# Reshaping a minibinder for the molybdopterin synthase sulfur carrier subunit

The surface this binder covers is a patch of strands and adjoining loops, where hydrophobic side chains lie among charged ones. It belongs to the molybdopterin synthase sulfur carrier subunit from Gammaproteobacteria. All structures and binding effects described here are computed, not measured.

Target sequence: MRITVLYFASLADKAQQGQQQLDLADNISLSELYAQLKQQHGLALDTAKVRVAINDEFASWDDAINDGDTIAFIPPVAGG

Starting binder, 81 residues: MSLKEQLRAVLRDALRRYGGSPAAGTRKFQDIKRELKAHLRIGLKASLSDQREVLEYMKASAERMKRVVEEYAEEQKKNNQ

Predicted complex (target, then binder):
Amino acid sequence: MRITVLYFASLADKAQQGQQQLDLADNISLSELYAQLKQQHGLALDTAKVRVAINDEFASWDDAINDGDTIAFIPPVAGG
Amino acid sequence: MSLKEQLRAVLRDALRRYGGSPAAGTRKFQDIKRELKAHLRIGLKASLSDQREVLEYMKASAERMKRVVEEYAEEQKKNNQ
Repeated sequence: MRITVLYFASLADKAQQGQQQLDLADNISLSELYAQLKQQHGLALDTAKVRVAINDEFASWDDAINDGDTIAFIPPVAGG
Repeated sequence: MSLKEQLRAVLRDALRRYGGSPAAGTRKFQDIKRELKAHLRIGLKASLSDQREVLEYMKASAERMKRVVEEYAEEQKKNNQ
């Protein structure tokens, strides 16, 4: 399946892009996707710190990914 | 003013203040602009408590946009000396 990832704030800085299109295996979970991207880009934040949205709606890390989804990973606001 | 109106105002005000800057052509600026627009779409669909969280995200993103514009201007001064 093909999806679009949006990287916000510090995640975008680490990924060196604000947006990325990916081809994924069917059945991949949000946590597996984030783990893959974390390894690929050297992201520091664990999923406990990051909120996820699917198609502009906040989602659970347990929600399924479908073909054509846009998935946003949103880190906490930095202090100050 | 409602939370939705406050969310809209953050994007509108950021674009009004910074969108005409020469920095607007940079990749970093365009990434933050996309981020602000995505936050707004998420916030308009969210619960009230999540809208308050999105408002903080958007204010932080707008501050980052301001910093990009300021850093761009400072870089132009150094290059012109």

The binder's helix 2 lies across target Phe8 and Asp56, while helix 3 meets target Arg51, Phe58, Ile74 and Val77. Each round makes a few swaps in the parent sequence, the best binder so far.

## Round 1: Lys28→Ala, Lys45→Leu, Arg64→Glu

Do Lys28→Ala, Lys45→Leu and Arg64→Glu damage binding to the target?

Prediction: They do, severely, and no reliable complex emerges. In the parent sequence, Lys45 on helix 2 rests against target Asp56 and Glu57, Arg64 on helix 3 meets target Ala9, and Lys28 has no lasting partner. Removing positive charge beside an acidic pair may hurt, but the three effects cannot be separated.

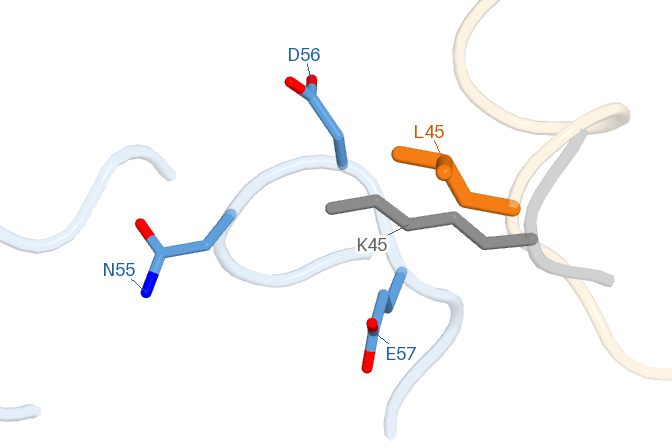
Lys45→Leu near target Asn55, Asp56 and Glu57, with the old side chain gray, the new one orange and target residues blue. Throughout, dashed lines are the polar contacts of just the one model drawn; the text goes by what most predictions agree on, which may be fewer bonds.

## Round 2: Ala46→Glu, Tyr57→Phe

Assuming a variant with Ala46→Glu and Tyr57→Phe were built, would it bind better than the parent sequence?

Prediction: Probably not; it would fall short. Loop residue Ala46 leans on target Phe58, whereas glutamate only grazes target Glu57, a like charge. On helix 3, Phe57 keeps tyrosine's contacts with target Ile74 and Val77. Either repulsion or the missing hydroxyl could be responsible.

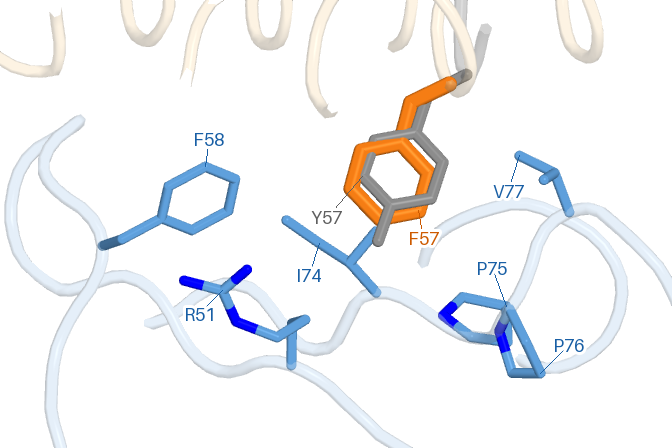
Tyr57→Phe among target Phe58, Ile74, Pro75 and Val77.

## Round 3: Arg41→Trp, Val54→Phe, Arg64→Gln

If we swap in Arg41→Trp, Val54→Phe and Arg64→Gln, does the binder hold on any differently?

Prediction: Yes, it holds far less well, and its placement becomes uncertain. Tryptophan cannot reproduce the salt bridge from Arg41 on helix 2 to target Asp56. On helix 3, phenylalanine may be too bulky where Val54 fits against target Phe58, and glutamine may not reach target Ala9 as Arg64 does.

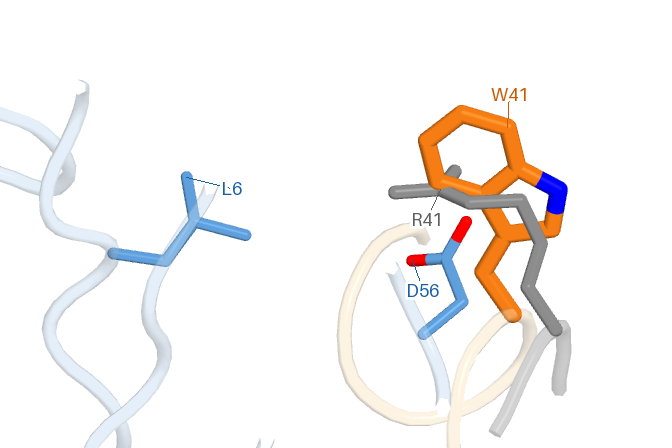
Arg41→Trp beside target Leu6 and Asp56.

## Round 4: Arg27→Pro, Lys45→Ile, Glu56→Asp

Is binding harmed by Arg27→Pro, Lys45→Ile and Glu56→Asp?

Prediction: It is; binding suffers. Ile45 keeps lysine's contact with target Glu57 but not target Asp56, and binder Ala46 leaves target Phe58. Pro27 gives up a faint touch on target Gln16 and Gln17 and may distort helix 2. Binder position 56 skims target Val77 with either acid.

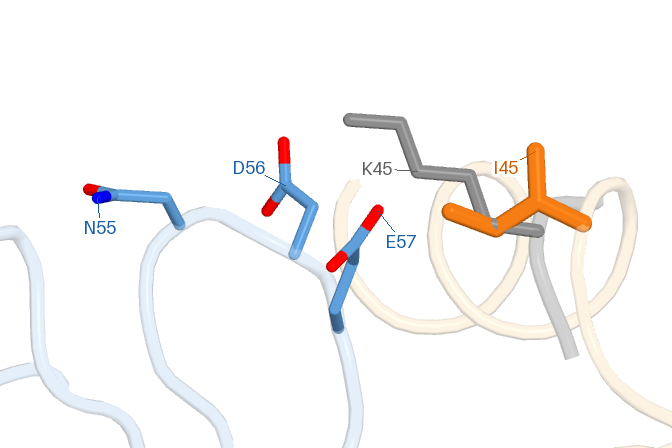
Lys45→Ile beside target Asn55, Asp56 and Glu57.

## Round 5: Gly25→Ser, Ala46→Gly, Arg67→Gln

Would a binder built with Gly25→Ser, Ala46→Gly and Arg67→Gln beat the parent sequence?

Prediction: Most likely, yes, and it becomes the parent sequence. Neither loop residue, Ser25 or Gly46, steadily touches the target, nor does Gln67 on helix 3. Position 46 lets go of target Phe58, and binder Asp50 loses its salt bridge to target Arg51.

In exchange, binder Lys45 hydrogen-bonds to the backbone of target Asn55, and binder Glu53 and Tyr57 settle onto target Phe58. A more flexible loop at Gly46 may let the helices reseat, though that swap is never tested alone.

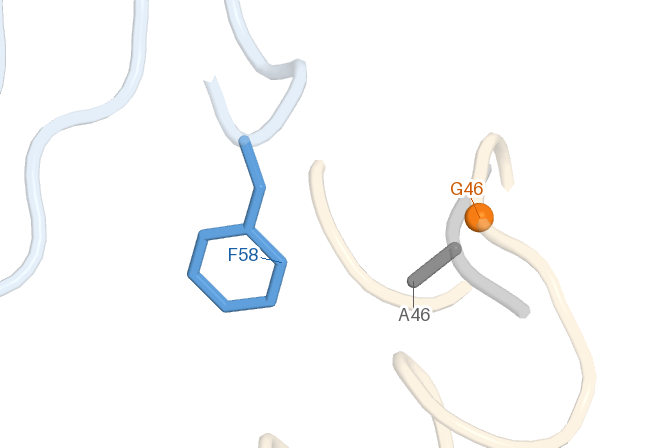
Ala46→Gly beside target Phe58.

## Round 6: Glu35→Met, Ala60→Trp

With Glu35→Met and Ala60→Trp swapped in, does the binder's hold change?

Prediction: Yes, it weakens greatly, leaving no dependable bound arrangement. Glu35 on helix 2 lies against target Phe8 and hydrogen-bonds to the backbone of target Ala9, a bond methionine is poorly equipped to make. On helix 3, tryptophan may overfill the space between Ala60 and target Val77.

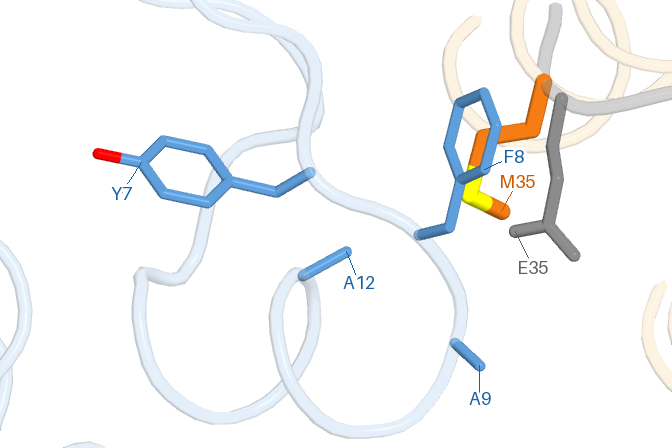
Glu35→Met near target Tyr7, Phe8, Ala9 and Ala12.

## Round 7: Arg27→Leu, Glu53→Tyr

Do Arg27→Leu and Glu53→Tyr impair binding?

Prediction: They do, by a wide margin. Tyr53 on helix 3 still touches target Arg51 and Phe58 but lacks glutamate's salt bridge to that arginine. Leu27 drops the parent sequence's hydrogen bond to the backbone of target Gln16. Binder Tyr57 trades target Phe58 for a bond to the backbone of target Pro75, and binder Arg64 leaves target Ala9. The lost polar links plausibly contribute.

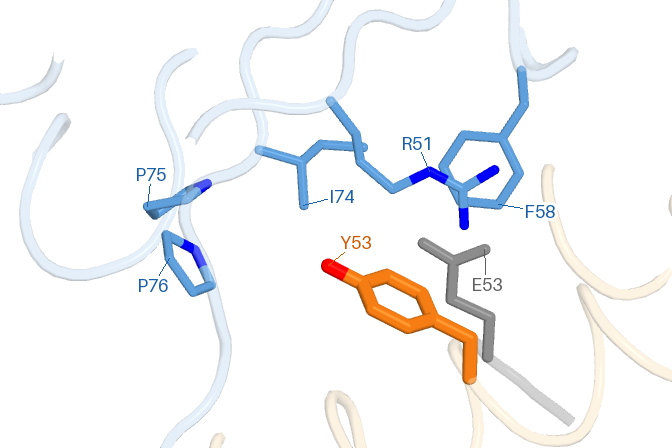
Glu53→Tyr near target Arg51, Phe58 and Ile74.

## Round 8: Lys28→His, Tyr57→Leu

If the variant with Lys28→His and Tyr57→Leu were made, would it outdo the parent sequence?

Prediction: Probably not; it would bind less well. Position 28 on helix 2 brushes target Asp13 either way. Leu57 retains target Ile74 and Val77 but misses target Phe58, as binder Glu53 now does, and binder His39 parts from target Ile74. Thinner coverage of this hydrophobic patch may contribute.

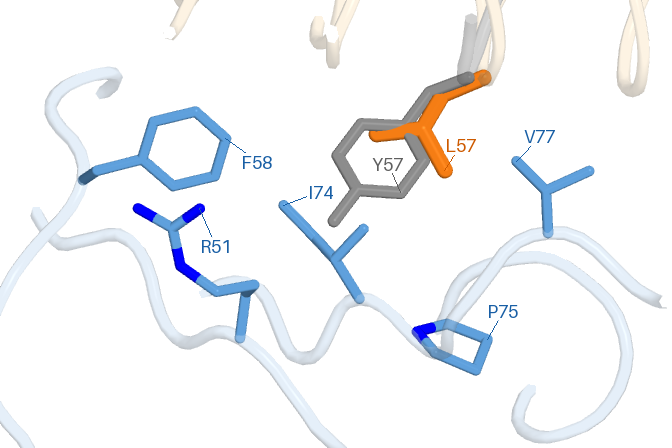
Tyr57→Leu among target Phe58, Ile74 and Val77.

## Round 9: Asp50→Thr, Tyr57→Phe

Does swapping in Asp50→Thr and Tyr57→Phe alter the binder's grip?

Prediction: Yes, it loosens. Thr50 on helix 3 still meets target Phe58, and Phe57 keeps tyrosine's hydrophobic partners, but binder Glu53 no longer nestles against target Arg51. These contacts explain little. Both rounds with Phe57 fall short, hinting that a polar tip is useful here.

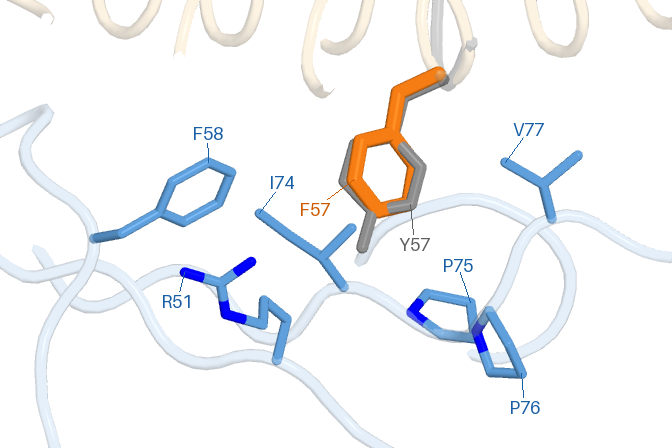
Tyr57→Phe near target Arg51, Phe58, Ile74 and Val77.

## Round 10: Ala60→Glu, Arg64→Met

Does binding suffer under Ala60→Glu and Arg64→Met?

Prediction: It does, heavily. Glu60 touches target Val77 as alanine does, but sets a charge against a nonpolar side chain, where shedding water is probably costly. One turn along helix 3, Met64 loses arginine's contact with target Ala9.

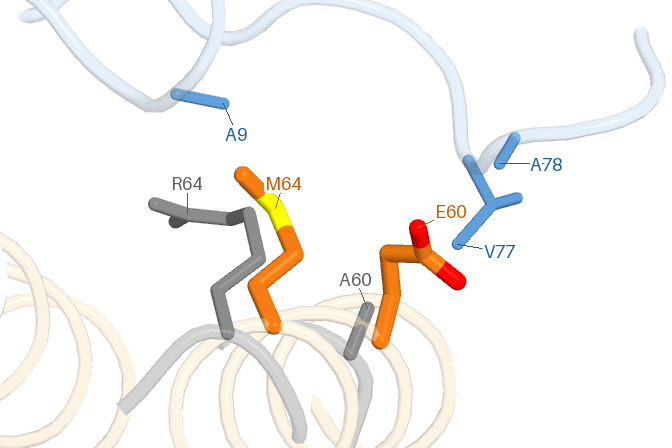
Ala60→Glu and Arg64→Met near target Ala9, Val77 and Ala78.

## Round 11: Ala38→Leu, Glu53→Val

Supposing Ala38→Leu and Glu53→Val were built in, would the binder surpass the parent sequence?

Prediction: Probably not; it would fall far short. Val53 stays against target Arg51 and Phe58 without the salt bridge. Leu38 on helix 2 reaches target Asp56 as well as Phe8, but may crowd its own neighbours: Glu35 loses its bond to target Ala9, and His39 leaves target Phe8 and Ile74.

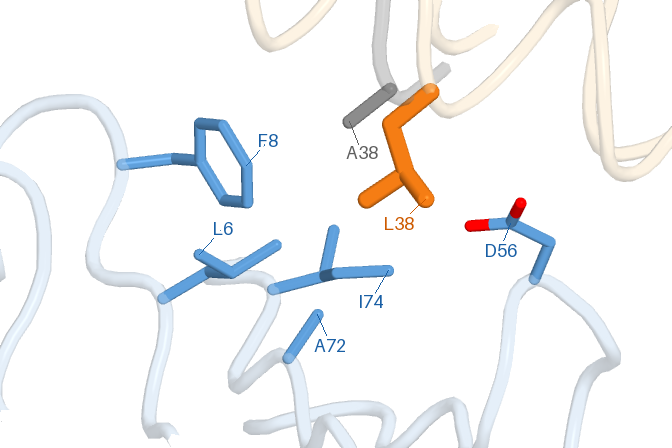
Ala38→Leu among target Leu6, Phe8, Asp56 and Ile74.

## Round 12: Arg34→Glu, Glu53→Lys

If we introduce Arg34→Glu and Glu53→Lys, is the target held any differently?

Prediction: Yes, it is held less firmly. Lys53 replaces the salt bridge with a positive charge near target Arg51, probably a repulsive pairing, and leaves target Phe58. Glu34 on helix 2 loses a glancing contact with target Gly18 and Gln19. A new hydrogen bond from binder Tyr57 to target Arg51 apparently cannot compensate.

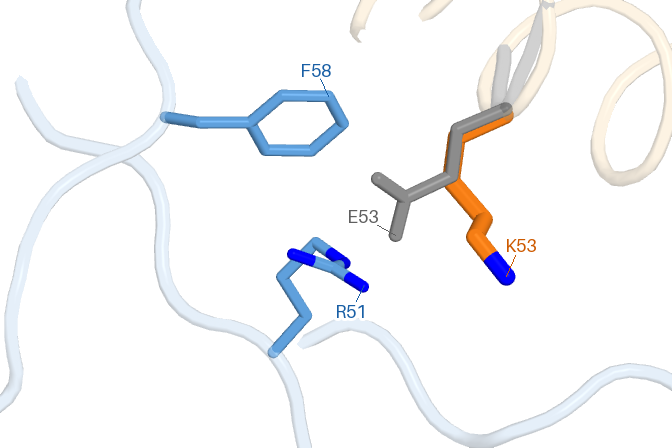
Glu53→Lys beside target Arg51 and Phe58.

## Round 13: His39→Gln, Arg64→Lys

Do His39→Gln and Arg64→Lys weaken binding?

Prediction: They do, sharply. Gln39 on helix 2 keeps target Phe8 but loses target Ile74, and Lys64 scarcely reaches target Ala9. Binder Glu53 and Tyr57 both leave target Phe58, the tyrosine turning to target Phe8 and a backbone bond with target Pro75. Positive charge alone may not replace arginine's reach, although Gln39 could equally be the cause.

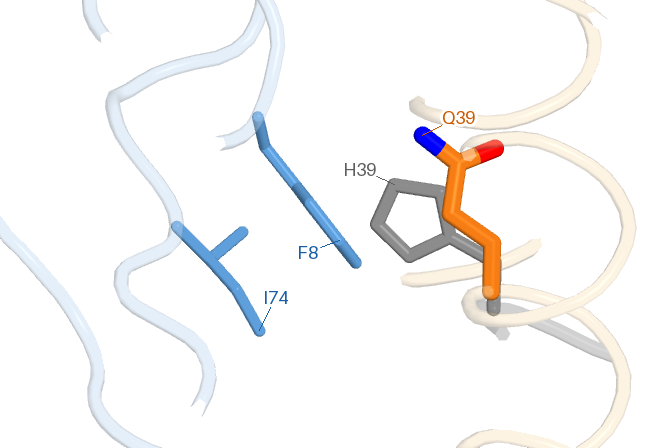
His39→Gln beside target Phe8 and Ile74.

## Round 14: Asp31→Gln, His39→Lys

Would a variant carrying Asp31→Gln and His39→Lys bind more tightly than the parent sequence?

Prediction: Probably not; it would trail. On helix 2, Gln31 only shifts a set of faint contacts around target Gly18. Lys39 keeps target Phe8 but loses target Ile74, and binder Tyr57 slips off target Phe58. A flexible, charged chain seems to suit this nonpolar spot less than a ring does.

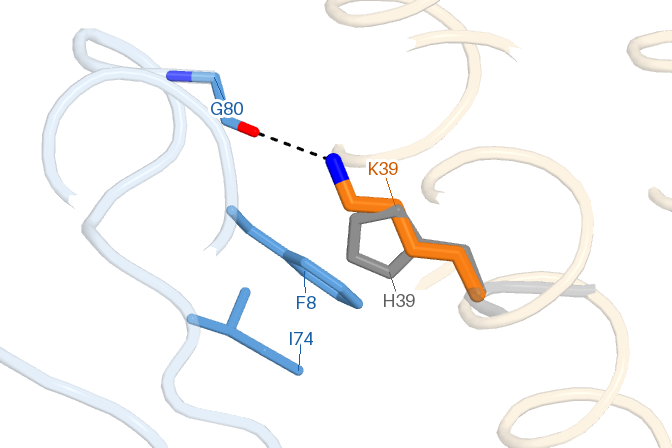
His39→Lys near target Phe8, Ile74 and Gly80.

## Round 15: Ala38→Thr, Tyr57→Gln

If we swap in Ala38→Thr and Tyr57→Gln, does the hold on the target change?

Prediction: Yes, the binder holds on better, and both swaps join the parent sequence. Thr38 stays on target Phe8. Gln57 gives up target Phe58 and Ile74, keeps target Val77 and hydrogen-bonds to the backbone of target Pro75. Binder His39 also loses target Ile74.

The new bond or a snugger fit at Thr38 may outweigh the lost packing. Tyrosine bonds to the same backbone in rounds 7 and 13, so that link alone guarantees nothing.

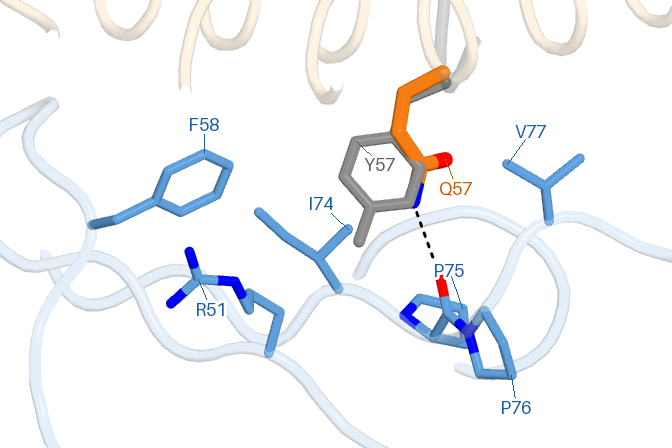
Tyr57→Gln among target Phe58, Ile74, Pro75 and Val77.

## Round 16: Glu35→Asp, Asp50→Leu, Glu53→Tyr

Is binding damaged by Glu35→Asp, Asp50→Leu and Glu53→Tyr?

Prediction: It is, badly, and the binder cannot be placed with confidence. Asp35 may be too short for glutamate's bond to target Ala9, and Tyr53 cannot form the salt bridge to target Arg51. Leu50 removes another acid from that neighbourhood, where aspartate rests on target Phe58.

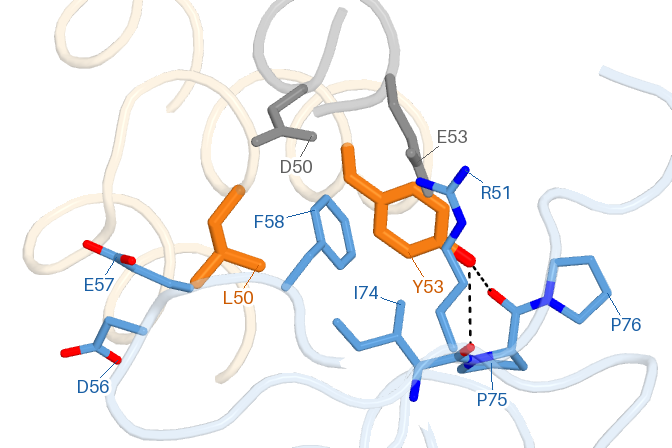
Glu53→Tyr and Asp50→Leu near target Arg51, Glu57 and Phe58.

## Round 17: His39→Phe, Glu75→Arg

Assuming the variant with His39→Phe and Glu75→Arg were built, would it beat the parent sequence?

Prediction: Most likely, yes, and both swaps are kept. Phe39 retains target Phe8 and regains target Ile74, while binder position 75 on helix 3 has no stable contact before or after. A nonpolar ring spanning those hydrophobic side chains is the likelier explanation, though a longer-range charge effect remains possible.

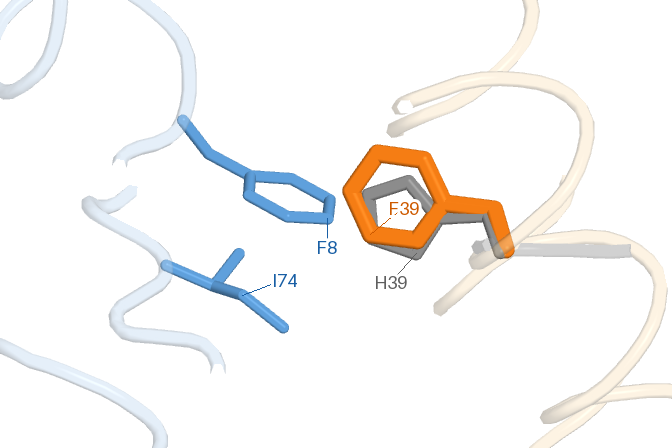
His39→Phe beside target Phe8 and Ile74.

## Which design comes out best?

The round 17 design is predicted to bind far better than the start, with a confidently modelled interface. It carries Gly25→Ser, Ala38→Thr, His39→Phe, Ala46→Gly, Tyr57→Gln, Arg67→Gln and Glu75→Arg.

Final sequence: MSLKEQLRAVLRDALRRYGGSPAASTRKFQDIKRELKTFLRIGLKGSLSDQREVLEQMKASAERMKQVVEEYAERQKKNNQ

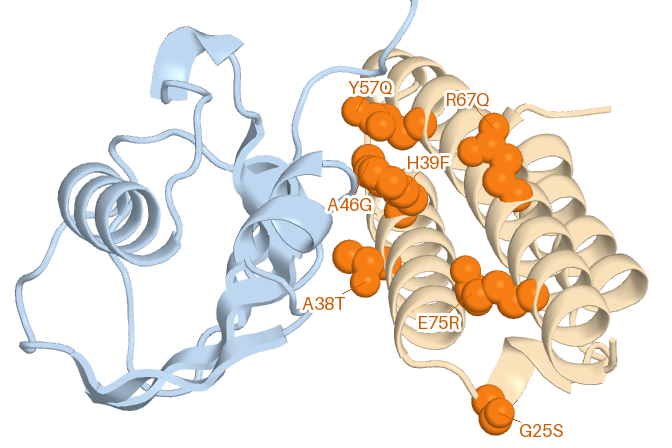
The whole final complex, with the target pale blue, the binder pale orange and side chains that differ from the start as orange spheres.

## What does this target want from a binder?

Because the swaps come in groups, preferences at single positions are inferences. On helix 2, the predictions favor surrounding target Phe8 with a compact residue at 38, a hydrophobic ring at 39 and a glutamate at 35 that bonds to the backbone of target Ala9. They also favor keeping Arg41 and Lys45 by the acidic target pair Asp56 and Glu57.

Binder Ile42, Asp50 and Val54 cover target Phe58, with glycine favored in the loop at 46. On helix 3, the predictions favor Glu53 opposite target Arg51, a polar Gln57 reaching the backbone of target Pro75, a small Ala60 near target Val77, and Arg64 against target Ala9.

They disfavor neutral or positive residues at binder position 53, hydrophobic replacements at 41, 45 or 57, flexible polar chains at 39, bulk at 38, 54 or 60, and acids at 46 or 60. Every variant that replaces Glu35 or Arg64 is predicted to bind far worse.